# Editing a minibinder against a DUF4936 protein

The target, a DUF4936 domain-containing protein from Betaproteobacteria: MLLNFYIYYRVAPTEAARMRAVVDAVQSALRRDTGIQGRLLRRDDDPSTWMEIYEGVTDPPRFEAALERLLAQHGFDGCLAADARRHTERFTLF

The starting design, a 65-residue minibinder: NKVEAILAKYSPEELRELRKKLFDRIMERFYKADKANGKGSGKSSEKWAKAISDQTLASFIKQSQ

Folding the sequences together gives this model.
């Protein structure tokens, strides 16, 4: 089974530069560890809303564990807007 | 290929509308779950909807049928 991950969250305005550095570091390490190159986008009409995209994931449990570990290591949660959470949508084609 | 077979059933205009529909649905769920007011964030842009891959769109279409 092959999964595509679409992930969304709101970033505290004062933390945008720090969050960009966090996500760049996480995605770089994730590419090295799993071979999956992520994408990072920011919503044009709501710049506090960012989207991460990871596609072609063949071992979702291992990938999700690696991603979660890297996010914690780099302090991702500290850059989120107040009461914001990381939301994940998973898509697959059977 | 399976993705191409699913998408070939639609015109380019129809596919553009389906991408916008998927993006709008995702954003609606996100803001609702995040207990945020998404009303002021406006409508999905076509640029952002284009970030949705053909594979993801085909998955959405198949699940919707």
């Amino acid at each position: 089974m092959l999964l595509n991950f679409y992930i969304y969250y709101r970033v505290a305005p004062t933390e945008a530069a720090r969050m960009r550095a966090v996500v760049d570091a996480v995605q770089s390490a994730l590419r090295r560890d799993t071979g999956i190159q992520g994408r990072l986008l920011r919503r044009d009409d709501d710049p506090s809303t960012w989207m991460e995209i990871y596609e072609g994931v063949t071992d979702p449990p291992r990938f999700e564990a690696a991603l979660e570990r890297l996010l914690a290591q780099h302090g991702f949660d500290g850059c989120l807007a107040a009461d914001a959470r990381r939301h994940t949508e998973r898509f697959t084609l059977f | 290929n399976k993705v191409e077979a699913i998408l070939a059933k639609y015109s380019p205009e129809e596919l553009r509308e389906l991408r916008k529909k998927l993006f709008d649905r995702i954003m609606e769920r996100f803001y609702k779950a995040d207990k945020a007011n998404g009303k002021g964030s406006g409508k999905s842009s076509e640029k952002w909807a284009k970030a949705i891959s053909d594979q993801t769109l085909a998955s959405f279409i198949k699940q919707s049928q």

The site lay across the target's strands and neighboring loops. It combined aromatic residues (Y6, Y8, F91) and a nonpolar patch (L41, M51) with charged groups, including R10 and the loop from R43 to D46. The binder met it mainly through helices 2, 3 and 4, while helix 1 reached the target's C-terminus.

All structures and binding effects described here were computed, not measured. Each variant was built on the best design so far, called the parent, and compared with it.

## L22Y + S44A + S53R

Binder L22 in helix 2 rested on target F91, and S44 in helix 3 had no lasting contact. Binder S53, in a loop, hydrogen-bonded to target E55 and, through its backbone, to Y6. The variant was predicted to bind far worse and was dropped. It could not be placed reliably on the target. Arginine may have been too large for the serine's position, but the edits were not tested separately.

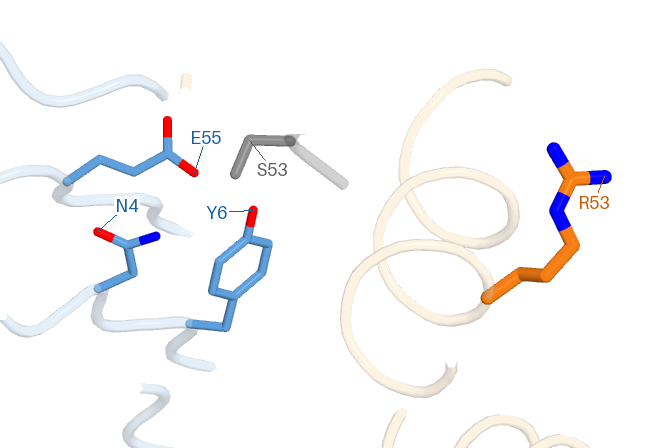
S53R near target N4, Y6 and E55, with the variant laid onto the parent's pose, the old side chain in gray, the new in orange and target residues in blue. Only one of the repeated predictions is pictured each time, with dashes for its possible hydrogen bonds; the text follows the consensus of the predictions, so the two can differ.

## D34E

In helix 2, binder D34 formed a salt bridge with target R10 and hydrogen bonds to H87 and the R85 backbone. Lengthening it to glutamate was expected to enhance affinity, and this variant became the parent. E34 kept those interactions and added packing against target A84. The extra methylene probably offered more contact surface while leaving the acid within reach of its partners.

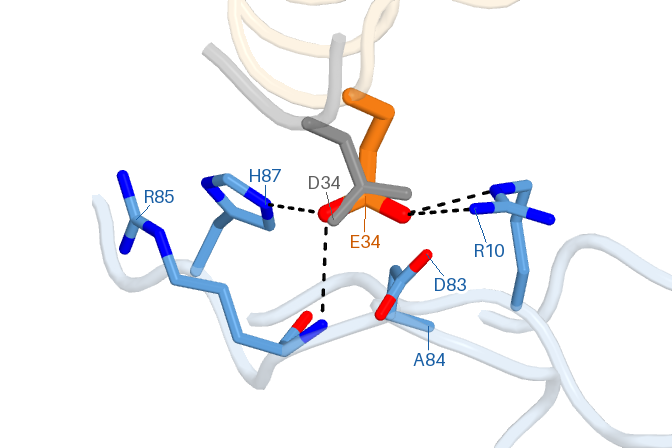
D34E among target R10, A84, R85 and H87.

## A51M

Binder A51 in helix 3 used its backbone to hydrogen-bond with target R39. Methionine here was predicted to be harmful, so alanine stayed. The backbone bond survived and the new side chain lay against target L41, contacts that did not explain the setback.

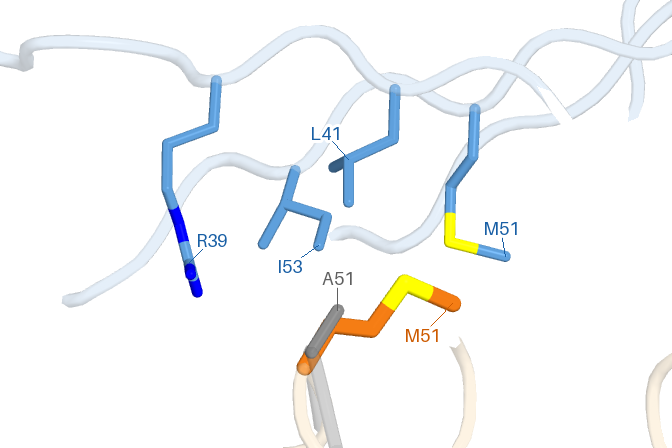
Binder edit A51M beside the target's R39, L41, M51 and I53.

## G40Q

Binder G40, in the loop between helices 2 and 3, only grazed target R43 and D45. With glutamine, the design was predicted to bind more weakly and was set aside. Q40 found no consistent partner. It may have shifted the loop's preferred shape without offering an interaction in return.

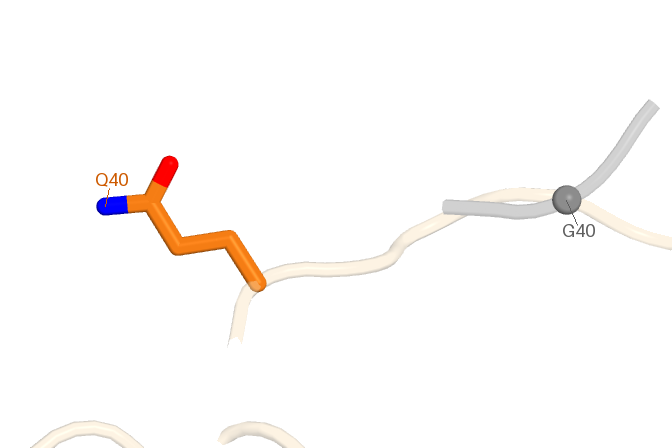
G40Q, with the parent laid onto the new pose and no target residue near enough to be drawn.

## S41D

The backbone of the next binder residue, S41, hydrogen-bonded to target D45. Aspartate was predicted to be harmless but no improvement, and the parent stood. The bond persisted, although the edit put a negative charge close to D45. Exposure to water may have softened the repulsion.

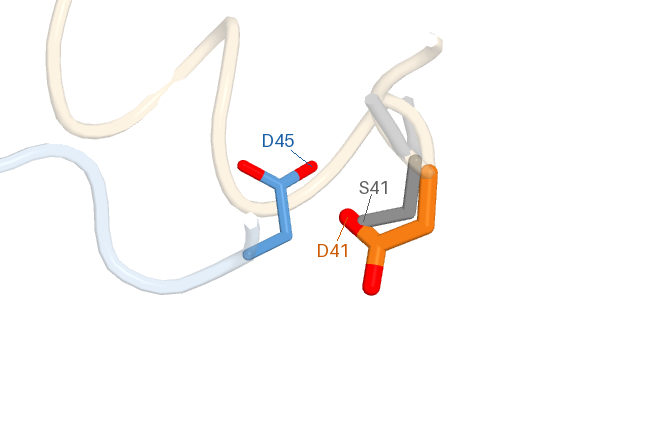
S41D next to target D45.

## G38E

In the same loop, binder G38 made a backbone hydrogen bond to target R43. Glutamate was expected to leave affinity about the same and was not adopted. In place of the backbone bond, E38 packed against R43 and formed a salt bridge with it, apparently an even trade.

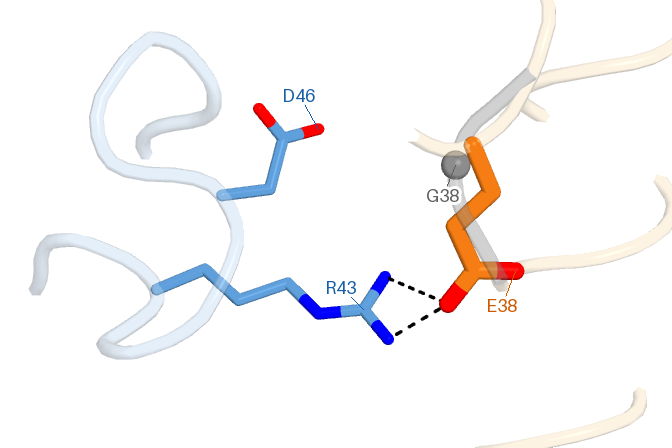
G38E with target R43 and D46.

## I26M

Binder I26 in helix 2 leaned against target Y8. The methionine variant was predicted to bind far more tightly and took over as the parent. M26 touched target Y6 as well as Y8. Being longer than isoleucine, unbranched and flexible, methionine could probably spread across the neighboring rings more closely, and its polarizable sulfur suits aromatic surfaces.

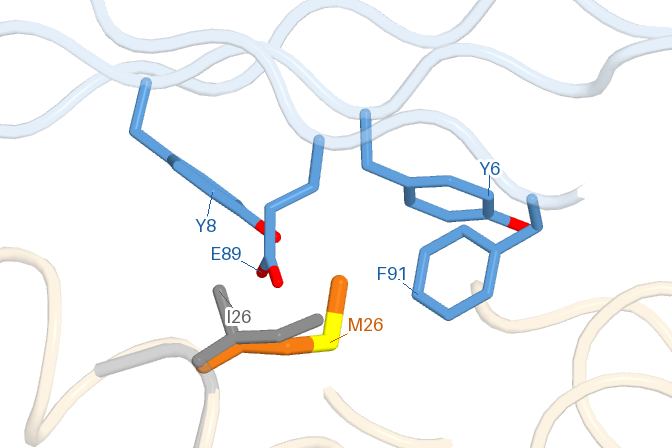
I26M with target Y6, Y8, E89 and F91.

## S59I

In helix 4, binder S59 sat against target F91 and hydrogen-bonded to the T92 backbone. Isoleucine was expected to reduce affinity sharply and was rejected. I59 touched target F91, T92 and L93 but could not supply the hydrogen bond. Elsewhere, binder G38 lost its bond to target R43, while binder M27 and Q55 gained contacts with target R43 and N4, respectively. The added packing seemed a poor substitute for a small, well-placed hydroxyl.

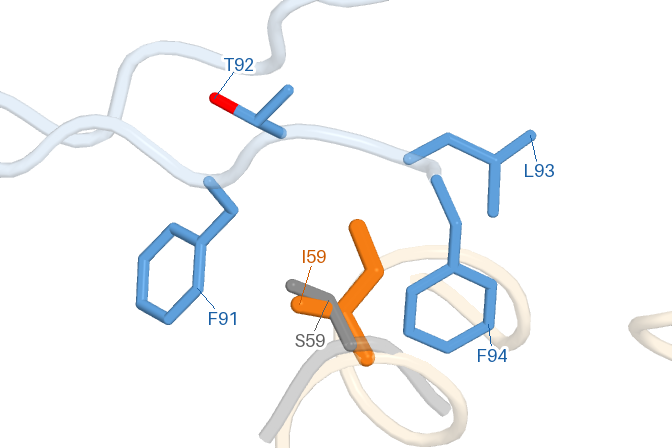
S59I alongside target F91, T92, L93 and F94.

## S59A

This edit removed the hydroxyl that linked binder S59 to the target's T92 backbone, without adding bulk. The variant was predicted to bind worse, and serine remained. A59 only brushed target F91, T92 and L93, and binder K62 lost contact with target F94. Both replacements gave up the hydrogen bond, suggesting that it mattered. Isoleucine's larger penalty may have reflected crowding as well.

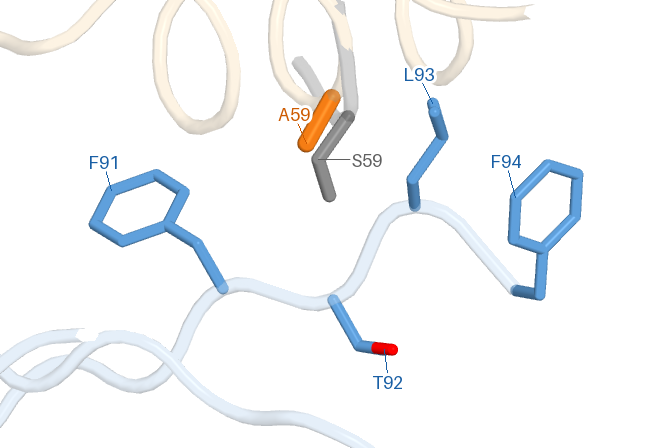
S59A alongside target F91, T92, L93 and F94.

## E34Q

Binder E34 held a salt bridge to target R10, packed against R10, A84 and H87, and hydrogen-bonded to H87 and the R85 backbone. Its neutral counterpart, glutamine, was predicted to be very harmful and was not kept. Of those contacts, Q34 retained only the bond to R85, which the backbone of binder A33 now also reached. Since glutamine and glutamate are nearly the same size, the negative charge was probably what secured this part of the interface.

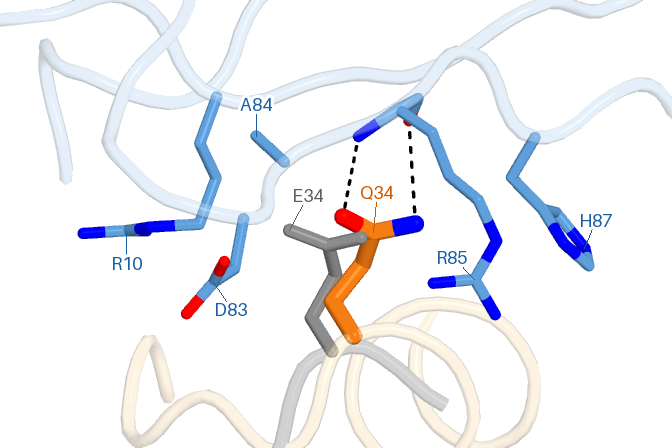
E34Q among target R10, A84, R85 and H87.

## V3D + L22I + S53L

Binder V3 in helix 1 made glancing contact with target F94, and binder L22 lay on target F91. Binder S53 hydrogen-bonded to target N4 and E55, with a backbone bond to Y6. Together the edits were expected to reduce affinity greatly, leaving the parent in place. No dependable model of the complex emerged. This was another variant that changed both L22 and S53, so the loss of leucine's fit or serine's polar bonds was a plausible cause, though the new charge at position 3 could have contributed.

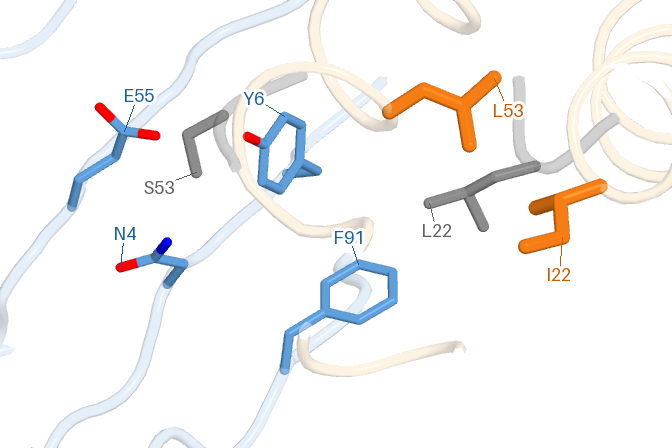
L22I and S53L near target N4, Y6, E55 and F91, with the variant laid onto the parent's pose.

## F30I

The ring of binder F30 in helix 2 spanned target Y8, Y9, R10, T49 and H87. With isoleucine, the design was predicted to bind more weakly, so phenylalanine was retained. I30 reached only Y8 and R10. Among other shifts, binder Y31 and E34 lost their packing against target T49 and H87, respectively. A short, branched side chain probably could not fill this broad space.

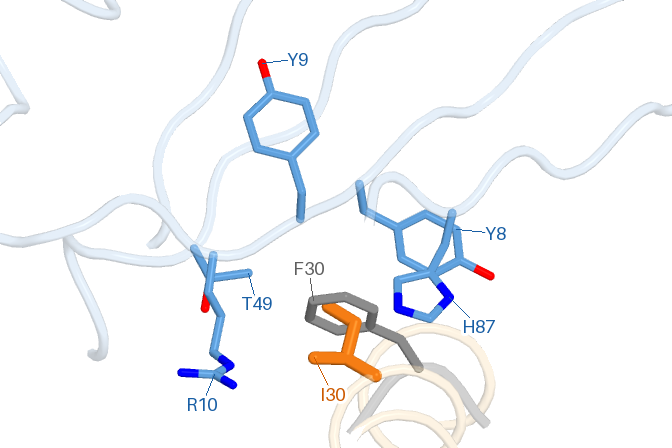
F30I facing target Y8, Y9, R10, T49 and H87.

## F30Q + A33R + E34A

These helix 2 edits replaced binder F30, with its broad packing, A33, which skimmed target H87, and E34, the salt-bridge partner of target R10. The combination was predicted to bind far worse and was discarded. Q30 touched only target Y8, while R33 and A34 had no stable partners. The binder's loop also lost its backbone bonds to target R43 and D45. Removing both the ring and the acid was a likely cause, consistent with F30I and E34Q, but each edit's share was unknown.

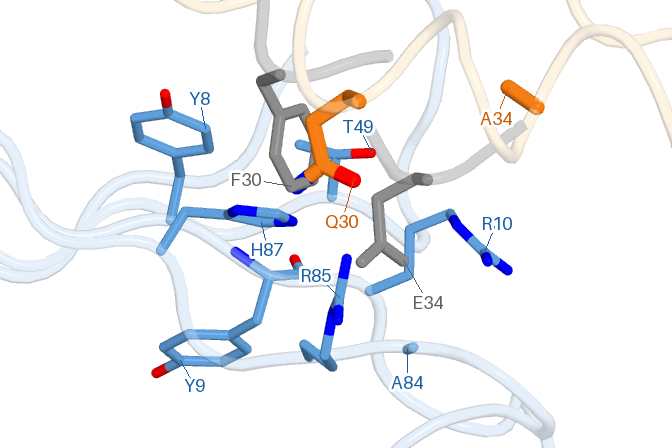
F30Q and E34A with target Y8, R10, T49, A84, R85 and H87.

## I6M + T56I + K62R

Binder I6 in helix 1 and K62 in helix 4 both touched target F94. Binder T56, also in helix 4, hydrogen-bonded to target N4 and Y6 and nestled against Y6 and F91. This set was predicted to be strongly harmful and went no further. The variant's position on the target was too uncertain for contacts to be read. Loss of the threonine hydroxyl was a reasonable suspect, although no variant isolated it.

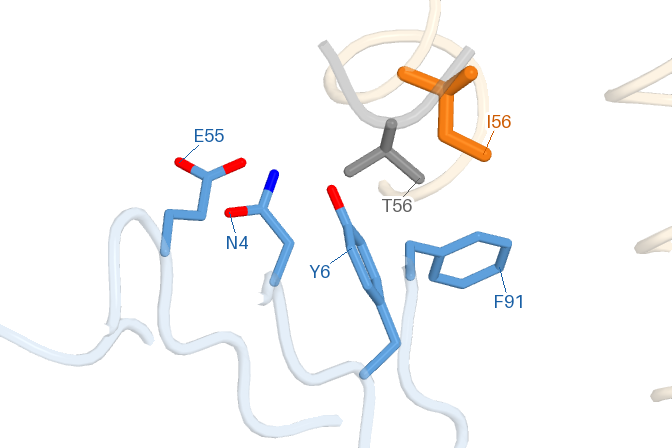
T56I near target N4, Y6, E55 and F91, with the variant laid onto the parent's pose.

## G40F + S44A + K47T

Binder G40 lay at the fringe of target R43 and D45. In helix 3, binder S44 hydrogen-bonded to target D45, and binder K47 formed a salt bridge with target D44. The variant was predicted to bind much more weakly, and the parent was kept. F40 packed against R43, but A44 touched D45 without a hydrogen bond and T47 made no regular contact. The backbone bond to R43 passed from binder G38 to K39. Losing polar partners for the target's acidic loop may have outweighed the new packing, though phenylalanine could have carried its own cost.

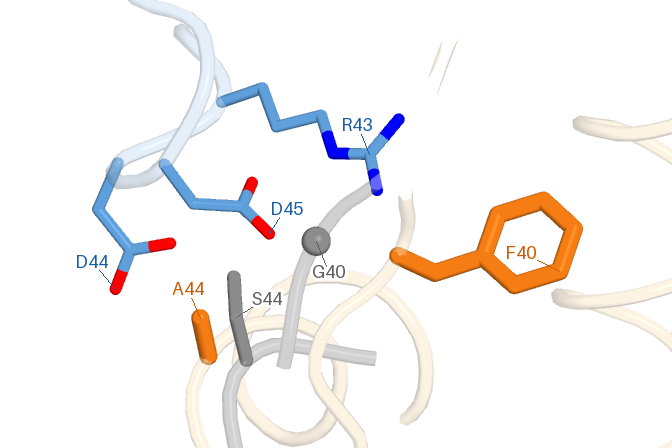
S44A and G40F beside target R43, D44 and D45.

## G40P + W48M + A49G

Binder W48 in helix 3 covered target L41, R42, R43, T49 and M51 and hydrogen-bonded to the R42 backbone. Its neighbor A49 had no persistent contact, and binder G40 lightly touched target R43 and D45. These edits were expected to enhance affinity greatly, and all were carried into the new parent.

M48 preserved the packing except at target T49, but lacked the hydrogen bond. P40 remained marginal and G49 still had no partner. Elsewhere, binder F23 gained packing against target R43 and M51, binder S41 added a hydrogen bond to target D45, and binder F30 lost contact with target T49. The slimmer methionine may have made room for F23, and proline may have steadied the loop, but the gain could be credited only to the combination.

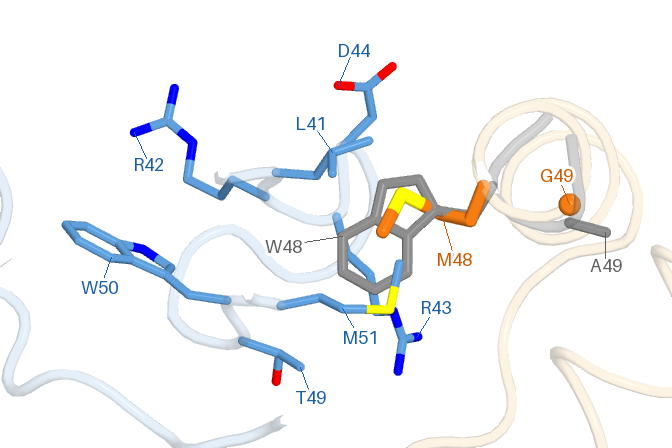
W48M and A49G near the target's L41, R42, R43, T49 and M51.

## G38V

Binder G38 still hydrogen-bonded through its backbone to target R43. Valine was predicted to be harmful, so glycine stayed. V38 lost that bond and rested against target D46 instead. Glutamate had also given up the bond, but had compensated with a salt bridge. The comparison suggested that a polar link to R43 mattered more than glycine itself.

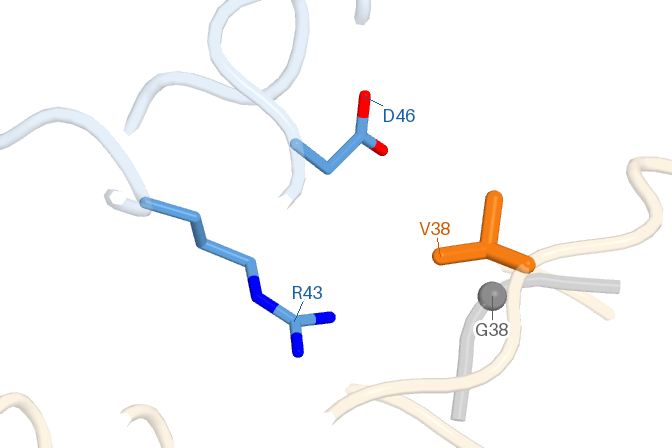
G38V with target R43 and D46.

## F30M

In this parent, binder F30 contacted target Y8, Y9, R10 and H87. The methionine variant was predicted to bind about as well and did not replace it. M30 reached the same residues, with some packing redistributed nearby: target M51, for example, met binder M26 in place of M48. Set beside F30I, this suggested that nonpolar reach counted for more than an aromatic ring.

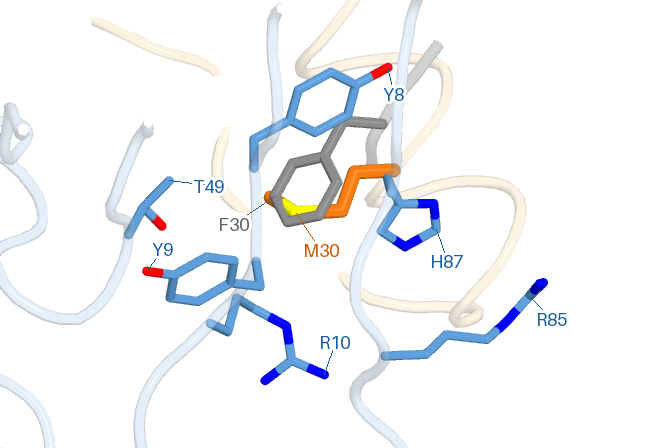
F30M facing target Y8, Y9, R10, T49, R85 and H87.

## The final design: I26M + D34E + G40P + W48M + A49G

The best design overall, predicted to bind far better than the start: NKVEAILAKYSPEELRELRKKLFDRMMERFYKAEKANGKPSGKSSEKMGKAISDQTLASFIKQSQ

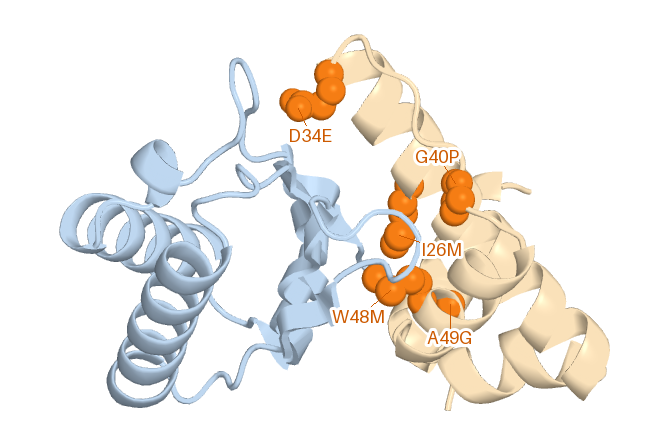
The final complex, with the target in pale blue, the binder in pale orange and side chains that differ from the start as orange spheres.

## What this target wants from a binder

The predictions favored long nonpolar side chains over the target's strands. Methionine at binder position 26 covered target Y6, Y8 and F91, while position 30 accepted phenylalanine or methionine to reach from target Y8 to H87. Binder M48 and F23 shared the surface around target R43 and M51, an arrangement seen only with P40 and G49 also present.

Around that packing, they favored specific polar partners: an acid at binder position 34, preferably glutamate, for target R10, a small hydroxyl at 59 for the target's T92 backbone, and a polar link from 38 to target R43. Binder S53 and T56, facing target N4, Y6 and E55, also looked worth preserving, as did binder S44 and K47 at the acidic loop, although these were changed only in combinations.

The predictions argued against neutralizing position 34, trading hydrogen bonds for nonpolar bulk at 38 or 59, and using isoleucine at 26 or 30. They also disfavored glutamine at 40 and methionine at 51, where a larger side chain brought weaker predicted binding.